Designing a minibinder against TsaB

A binder for this site must cover greasy, largely helical surface while accommodating the charged side chains around it. Burying hydrocarbon is favorable, but stripping water from a charged group is costly unless it finds a partner. The target is bacterial TsaB, dimerization subunit type 1 of the tRNA (adenosine(37)-N6)-threonylcarbamoyltransferase complex.

Target sequence: MSLYLALDTATDLGSVAVGSPEGVLAELTFSDRRHAAALMPAIDEAMRLAGADWNAVSGIVVADGPGSFTGLRIGVATVKGILAVRDGLELRSVPSLLGLAWAIARVVPGPVAALYDALRGDVFAAVYDTDGTTVRECQAPTLLPAAELARRIPCRPVVAAGDGAVAHSAAVRSWTGRDPVGPPAGAPRASALVELLAVEGVTKRIDDIDAFEPTYGRRAAAQDRWEAKHGRPLPDPDGD

Starting design, 76 residues: MDDEAWKKFFKKLDENSLKKFFKMLKEEIKIVKEEMEEDDDDDDDEEVFKFLKNLLKLAYEVYGDKVDEEIKELLN

Backbone model:
């Protein structure tokens, strides 16, 4: 009765899961590059494998960025479409970098860095630690040159994961003393979003679904054009 | 491309849900049109745009003449 659908489309490696904090019933990962139509079929398959129907689903939890413009937009549009059918579904969001870090941070003693490639030598980076019941944000999500990770981030993670870590392996090794963790262990997993529902204070309830927008983290060219056209920053969906 | 999952989804929408869905699509298409520029990962912008237009096309195939005239124009 309290099942959630989880979606992570922040990178080319997409993931969906059906479950609850007590246990994930099904999870699929798939390459989402240039194949936007794969998400809805993956949701259908996850529901079927879980033996669940939509009457048993209480909400959706999504990774909300930063990450791929294409992936995040497709994920948000898909979620909004599903919510149009069910008035009673709750929507919750999780920072994409926390979703990436969680599976590793649960089993590795010490802080874990999550890095997504932000192009042009930059990364979106965050550092998290957990005791299994709480999450400590050692470094909030930030955009910086990968070459400056060790200098600008005061905490030193024991390991870094994600496509940004793989893309900048020399900087990551200099910073952490270890090679980056790539797929599959260092890939985003929608099951992490389901598990994070049990962690107090890390998921955000989204009350205004129509206004919900992903967080890109870097000024996309389109965002720069919008702000130049309108003479002001792009509005935050929550008004903040 | 597996359009059947989306067609099954559209067949479940009542008229009010359909209006909300089309309103959402119109807004996303406007945003993506304003964002389309040849220098910012052109393939990504085009892929989002193709995805949104394909959803409109599939919804039109399910609902036919019940689709808003503005939506029909966006399909062109």
């Amino acid at each position: 009765m309290s099942l959630y659908l989880a979606l992570d489309t922040a990178t080319d490696l997409g993931s969906v899961a059906v479950g609850s904090p007590e246990g994930v019933l099904a999870e699929l990962t798939f390459s989402d590059r240039r194949h936007a139509a794969a998400l809805m079929p993956a949701i259908d398959e996850a529901m079927r494998l879980a033996g669940a129907d939509w009457n048993a689903v209480s909400g959706i939890v999504v990774a909300d960025g930063p990450g791929s413009f294409t992936g995040l937009r497709i994920g948000v549009a898909t979620v909004k479409g599903i919510l149009a059918v069910r008035d009673g579904l709750e929507l919750r969001s999780v920072p994409s970098l926390l979703g990436l870090a969680w599976a590793i941070a649960r089993v590795v003693p010490g802080p874990v860095a999550a890095l997504y490639d932000a192009l042009r030598g930059d990364v979106f980076a965050a550092v998290y630690d957990t005791d299994g019941t709480t999450v400590r944000e050692c470094q909030a999500p930030t955009l910086l040159p990968a070459a400056e990770l060790a200098r600008r981030i005061p905490c030193r993670p024991v390991v870094a994961a994600g496509d940004g870590a793989v893309a900048h392996s020399a900087a990551v090794r200099s910073w952490t003393g270890r090679d980056p963790v790539g797929p599959p262990a260092g890939a985003p997993r929608a099951s992490a979003l389901v598990e994070l529902l049990a962690v107090e204070g890390v998921t955000k309830r989204i009350d205004d679904i129509d206004a919900f927008e992903p967080t890109y983290g870097r000024r996309a060219a389109a965002q720069d054009r919008w702000e130049a056209k309108h003479g002001r920053p792009l509005p935050d969906p929550d008004g903040d | 491309m597996d359009d059947e999952a989306w067609k099954k989804f559209f067949k479940k929408l009542d008229e009010n849900s359909l209006k909300k869905f089309f309103k959402m699509l119109k807004e996303e298409i406007k945003i993506v049109k304003e964002e389309m520029e040849e220098d910012d990962d052109d393939d990504d912008d085009e892929e989002v745009f193709k995805f949104l237009k394909n959803l409109l096309k599939l919804a039109y195939e399910v609902y036919g003449d019940k689709v808003d005239e503005e939506i029909k124009e966006l399909l062109n």

Every structure here is computed, and every verdict on binding comes from a calculated assessment of the interface, not from measurement. All changes are made in the binder, each mutant being built from and compared with the best design so far.

1. The first mutant combines Phe9Tyr and Phe51Asp. Phe9, in helix 1, lies against target Met40, Ile82 and Val85, while Phe51, in helix 3, covers target Ala36 and Ile74. The mutant is a far poorer predicted binder, with no reliable bound structure. Putting a carboxylate on a nonpolar patch is probably the costlier change, although the two are not separated.

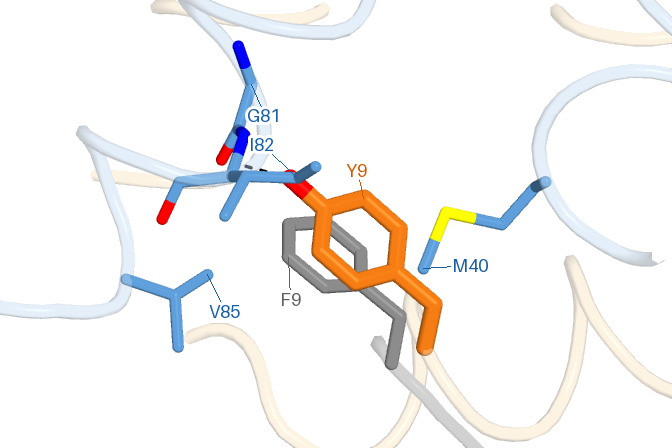
Phe9Tyr near target Met40, Ile82 and Val85, with the old side chain gray, the new one orange and target residues blue. Each close-up shows one of several predicted models, with close polar atoms joined by dashes; the discussion ignores those that don't recur across predictions.

2. Phe9Ile replaces the same helix 1 ring, and Glu37Tyr alters a helix 2 residue with no lasting target contact. This pair underperforms in silico. Ile9 keeps target Met40 and Val85 but misses Ile82, suggesting that it is too short for the patch. Tyr37 finds no partner, and the salt bridge from binder Glu35 to target Arg73 disappears.

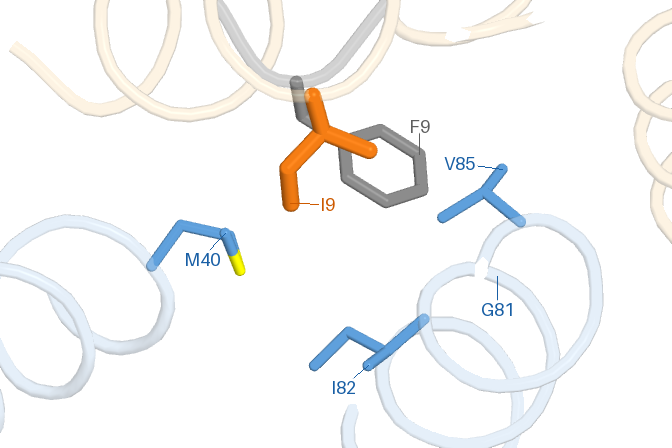
Phe9Ile beside target Met40, Ile82 and Val85.

3. Next come Ala5Val, Glu28Lys and Ile31Asn. Ala5 rests on target Met40 and Pro41. In helix 2, Glu28 pairs with target Arg73 and Lys80 while lying near the like-charged Glu213, and Ile31 grazes Arg73 and Glu213. The changes are predicted to destabilize the complex severely, leaving no trustworthy placement. Charge reversal may contribute, as may the lower helix propensity of valine and asparagine.

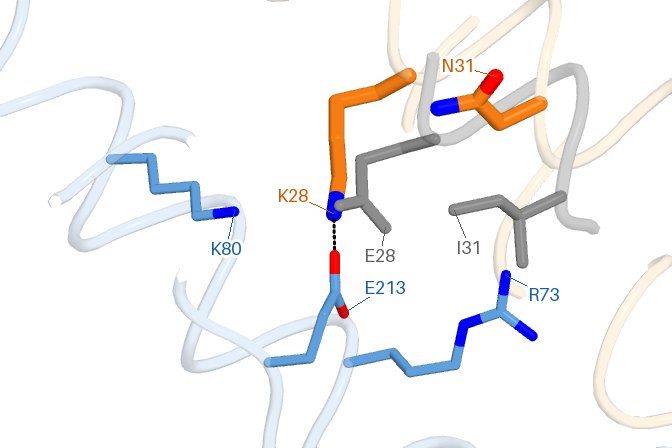
Glu28Lys and Ile31Asn near target Arg73, Lys80 and Glu213.

4. Phe21Tyr and Ile31Phe both fall in helix 2, where Phe21 lies over target Gly81 and Ile31 sits at the edge of the interface. The mutant underperforms badly in silico, and its position on the target is uncertain. Glycine lets a ring approach the backbone closely, perhaps leaving no room for a hydroxyl, but the bulk at 31 could also matter.

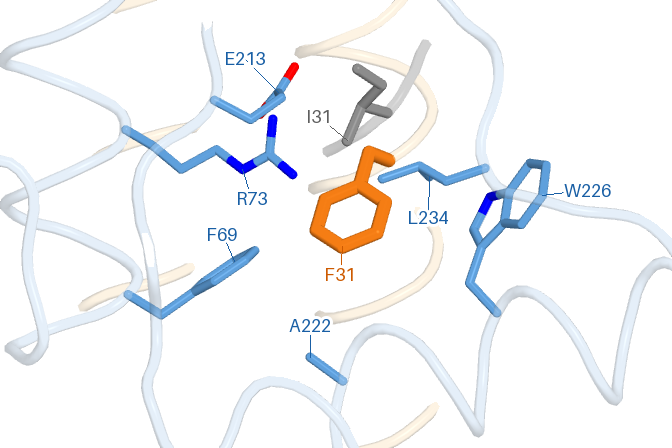
Ile31Phe among target Phe69, Arg73, Glu213 and Trp226.

5. This mutant carries Leu13Ile, Met24Gln and Asp44Glu. The loop residue Leu13 touches target Val85, Met24 lies along target Lys80, and Asp44, in helix 3, hydrogen-bonds to target Thr70. The result is a much poorer predicted binder. Ile13 and Gln24 keep those neighbors, and Gln24 adds a hydrogen bond to target Asp210. Glu44 retains its backbone bond to Thr70 but loses the side-chain one. These modest differences do not explain so large a drop.

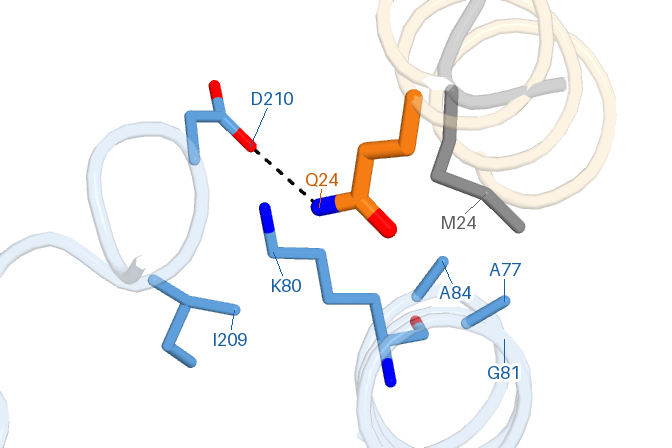
Met24Gln near target Lys80, Ala84 and Asp210.

6. Trp6Tyr, Ile31Tyr and Glu35Phe are made together. Trp6 spans target Met40 and Thr78, Ile31 is peripheral, and Glu35 forms a salt bridge with target Arg73 besides contacting Phe69, Ala222 and Arg225. The model predicts a destabilized complex. Tyr6 hydrogen-bonds to the target Met40 backbone but leaves Thr78, Tyr31 meets target Arg73 and Glu213, and Phe35 lies against target Ala222, Gln223 and Trp226. The new contacts apparently fail to repay the lost salt bridge and tryptophan packing.

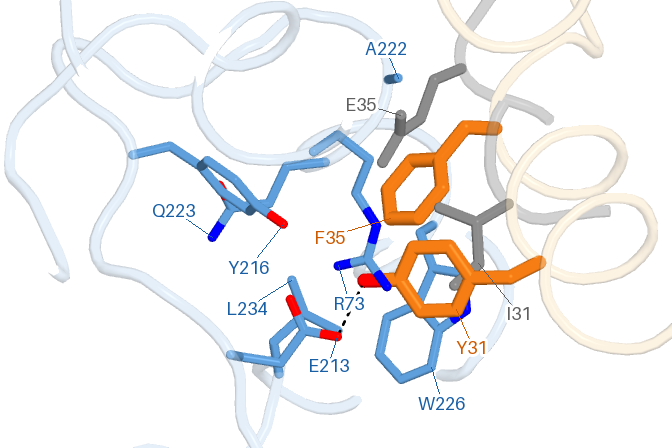
Glu35Phe and Ile31Tyr near target Arg73, Glu213, Ala222 and Trp226.

7. Phe9Tyr and Glu28Lys return, now with Glu37Asp. Phe9 occupies the patch around target Ile82, Glu28 pairs with target Arg73 and Lys80, and Glu37 is unengaged. The combination is a poorer predicted binder. Tyr9 keeps its packing, adds target Trp54 and hydrogen-bonds to the Ile82 backbone. Lys28 pairs with target Glu213 but faces Lys80, a possible repulsion, and Asp37 stays free. Because a bound structure survives, neither repeated change seems sufficient to explain the collapse of mutant 1 or 3.

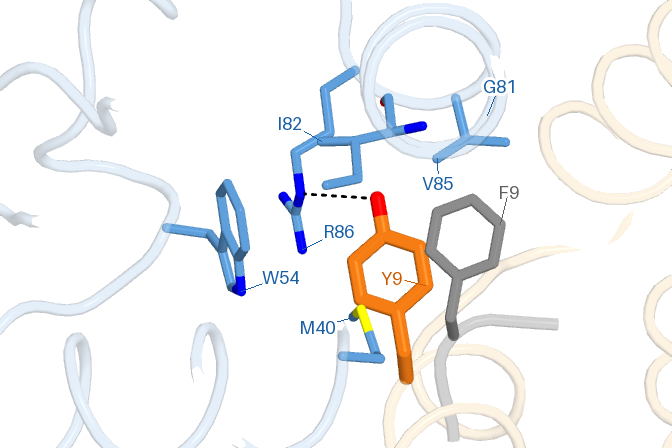
Phe9Tyr among target Met40, Trp54, Ile82 and Val85.

8. Asp41Arg and Asp45Leu alter an acidic stretch running from a loop into helix 3. Asp41 has no persistent target contact, and Asp45 only brushes target Phe69. The mutant outperforms the starting design in silico and becomes the best design so far, so both changes are carried forward. Leu45 packs against Phe69, plausibly because hydrocarbon suits that ring better than a carboxylate does. Arg41 has no steady partner here but may ease repulsion among the binder's aspartates. Binder Glu28 lets go of target Arg73.

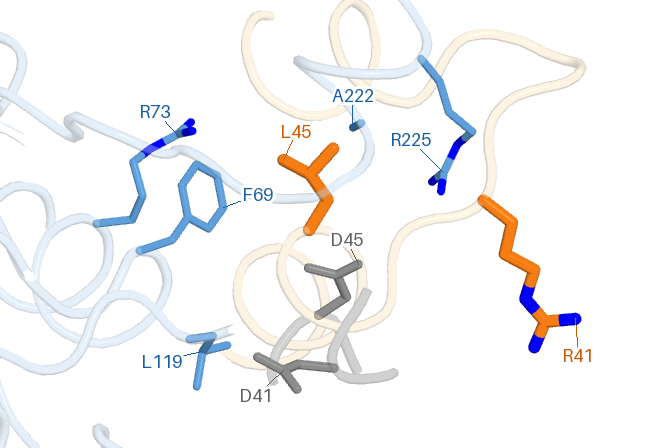
Asp45Leu and Asp41Arg near target Phe69, Arg73 and Arg225.

9. Glu35Asp shortens the acid that pairs with target Arg73, and Glu47Arg reverses the charge of a helix 3 residue resting on target Thr70. Together they are predicted to destabilize the complex. Arg47 still meets Thr70, but Asp35 merely skims target Arg225. Although binder Glu28 regains Arg73, the result suggests that position 35 needs glutamate's reach.

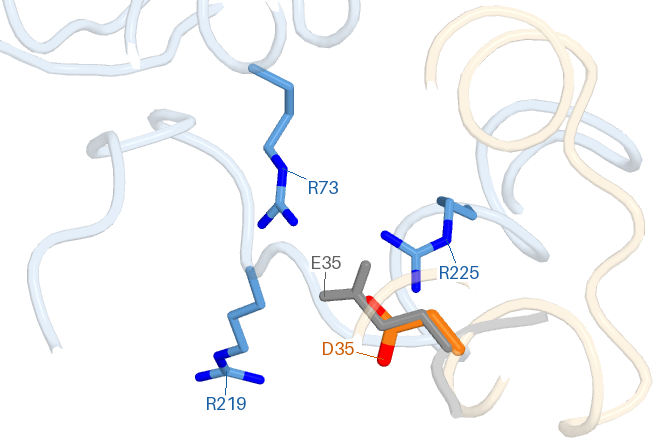
Glu35Asp near target Arg73, Arg219 and Arg225.

10. Phe9Trp, Met24Gln and Asp42Asn follow. Phe9 contacts target Met40, Ile82 and Val85, Met24 contacts target Lys80, and the loop residue Asp42 lightly touches target Ala220 to Ala222. In silico, the mutant underperforms. Gln24 adds target Ala84, and Asn42 has no lasting contact. Trp9 loses Ile82 despite being larger, so shape probably matters more than bulk there.

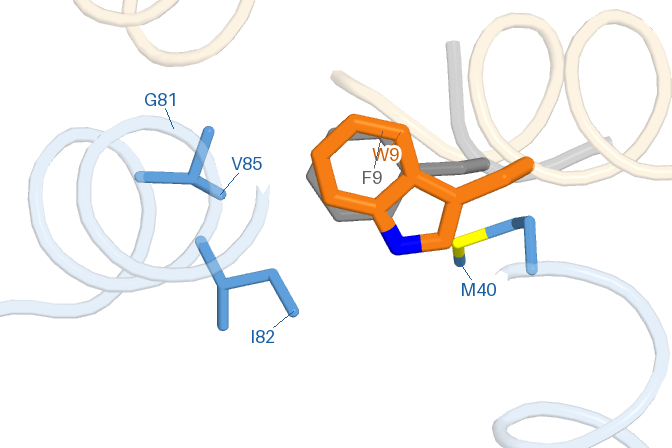
Phe9Trp beside target Met40, Ile82 and Val85.

11. Ala5Leu enlarges the residue on target Met40 and Pro41, while Leu13Ala trims the one on target Val85. A poorer predicted binder results. Leu5 touches target Met40 and Asp44, and Ala13 still reaches Val85, but the binder shifts and its Lys8 loses a salt bridge to target Asp44. Leucine may wedge helix 1 out of its original seat.

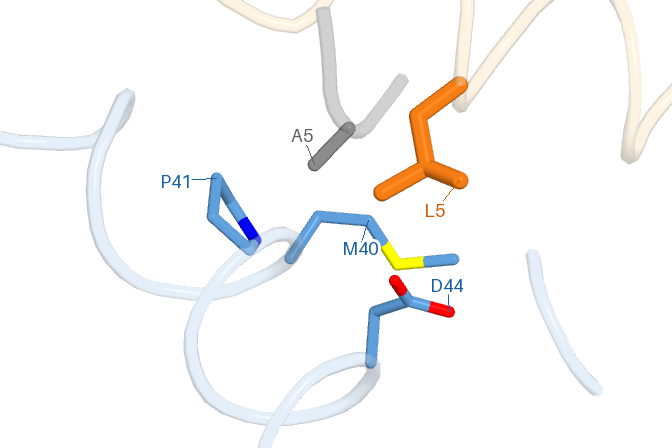
Ala5Leu near target Met40, Pro41 and Asp44.

12. The next changes are Leu13Gly, Glu28Phe and Glu37Met. Leu13 meets target Val85, Glu28 pairs with target Lys80, and Glu37 has no regular partner. The predicted destabilization is large, and no dependable complex emerges. Glycine removes packing and loosens the loop, while phenylalanine puts a ring between target Lys80 and Glu213; either could be responsible.

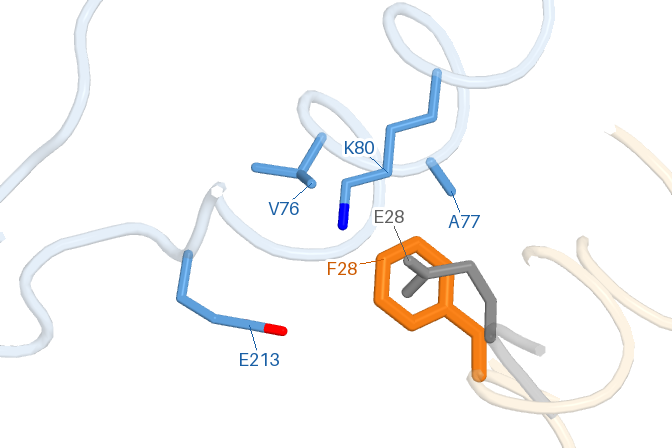
Glu28Phe near target Ala77, Lys80 and Glu213.

13. Lys8Asp reverses the helix 1 charge paired with target Asp44, and Met24Trp enlarges the residue on target Lys80. This mutant underperforms the best design so far in silico. Asp8 loses contact, as expected of an acid facing an acid. Trp24 adds target Ala77, while binder Glu28 switches from target Lys80 to Arg73. The broken salt bridge at 8 is a likely cost and could mask any benefit of the ring.

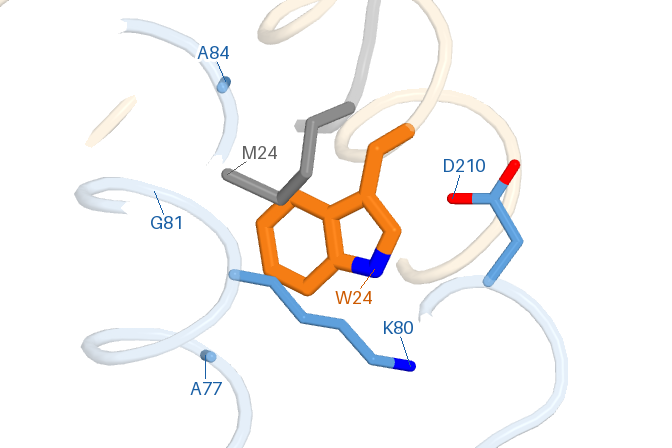
Met24Trp over target Ala77, Lys80, Gly81 and Ala84.

14. Met1Phe, Phe21Pro and Asp39Arg are combined. Met1 grazes target Arg34 and Ala37, Phe21 covers target Gly81 and Val85, and the loop residue Asp39 is free. The mutant is a far poorer predicted binder. Phe1 and Arg39 make only glancing contacts, Pro21 leaves the target, and the binder shifts. Proline is the chief suspect, since it removes packing and cannot donate the backbone hydrogen bond that a helix uses.

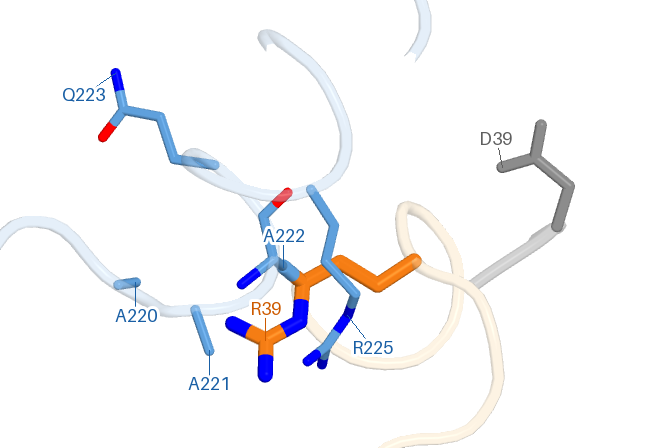
Asp39Arg near target Ala220 and Arg225, with the old binder laid onto the new pose.

15. Ser17Glu, Met24Phe and Glu27Lys all lie in helix 2. Ser17 touches target Val85, Met24 touches target Lys80, and Glu27 lacks a steady partner. These changes are predicted to stabilize the complex, and all three pass into the new best design so far. Glu17 stays on Val85, Phe24 spreads across target Ala77, Lys80, Gly81 and Ala84, and Lys27 forms a salt bridge with target Asp210. A flat ring over small residues and a matched charge probably outweigh the lost pairing of binder Glu28 with Lys80, though their separate effects are unknown.

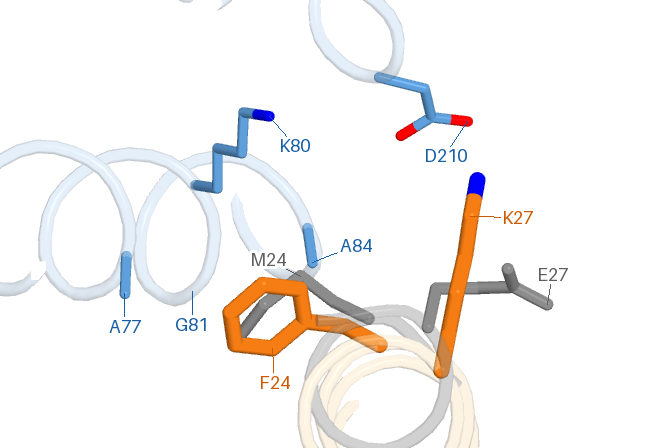
Met24Phe and Glu27Lys near target Ala77, Lys80, Gly81, Ala84 and Asp210.

16. Met1Ser changes the now unengaged N-terminus, and Phe21Met replaces the ring on target Gly81 and Val85. Predicted binding is essentially unchanged, and the mutant is not adopted. Ser1 brushes target Pro41, while Met21 preserves the contacts of Phe21, suggesting that nonpolar coverage matters more than aromaticity here.

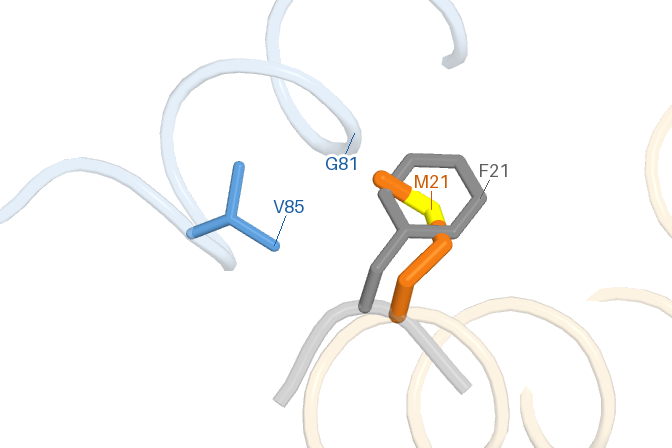
Phe21Met over target Gly81 and Val85.

17. Glu47Val and Phe51Tyr alter helix 3, where Glu47 touches target Arg34 and Thr70, and Phe51 covers target Ala36 and Ile74. The mutant performs about equally in silico, so neither change is kept. Val47 retains only Thr70. Tyr51 keeps the ring's packing and hydrogen-bonds to target Thr78, a gain that may simply offset the cost of desolvating its hydroxyl.

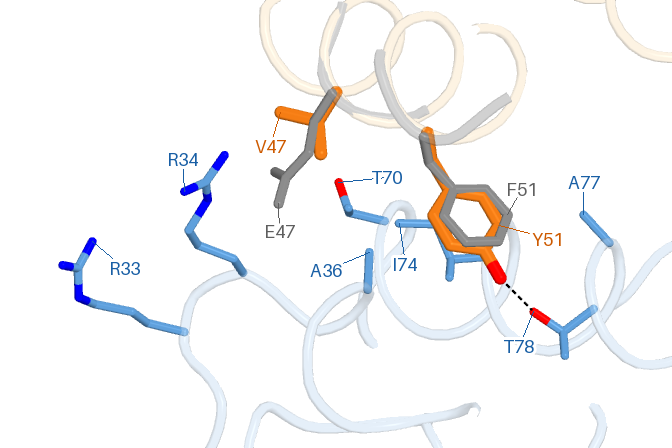
Phe51Tyr and Glu47Val near target Arg34, Ala36, Thr70, Ile74 and Thr78.

The best design overall is mutant 15, which carries Ser17Glu, Met24Phe, Glu27Lys, Asp41Arg and Asp45Leu. It is a far better predicted binder than the start, and its interface is modelled with confidence.

Final sequence: MDDEAWKKFFKKLDENELKKFFKFLKKEIKIVKEEMEEDDRDDDLEEVFKFLKNLLKLAYEVYGDKVDEEIKELLN

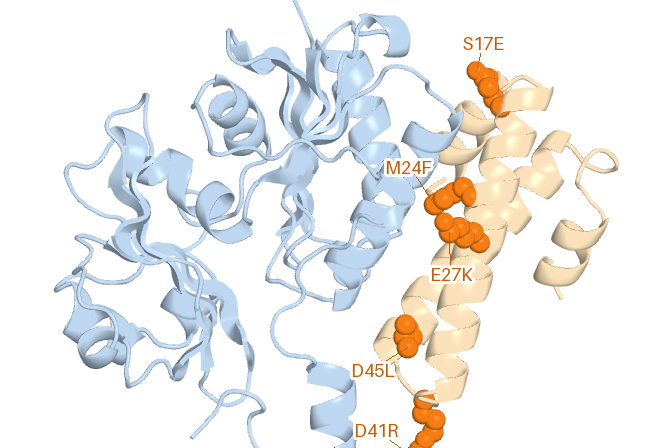
The final complex, with the target pale blue, the binder pale orange and side chains that differ from the start as orange spheres.

The predictions favor broad nonpolar coverage of this target. Binder Ala5, Trp6, Phe9 and Leu13 cover the surface from target Met40 to Val85, with a small residue apparently preferred at 5 and phenylalanine at 9. Position 21 accepts phenylalanine or methionine over target Gly81, and Phe24 suits the neighboring alanines. In helix 3, Leu45 meets target Phe69, Val48 meets target Thr70 and Arg73, and phenylalanine or tyrosine at 51 covers target Ala36 and Ile74.

Around this core, the models favor complementary polar groups: binder Lys8 for target Asp44, Lys27 for target Asp210, Glu35 for target Arg73 and Asp44 for target Thr70. In the final model, binder Asp39 and the backbone of Arg41 also engage target Arg225. Since every mutant combines changes, these preferences remain inferences. The predictions argue against acids on nonpolar patches, proline within helix 2, and shortening or reversing a paired charge, and they suggest that an extra hydrogen bond alone is no assurance of a better design.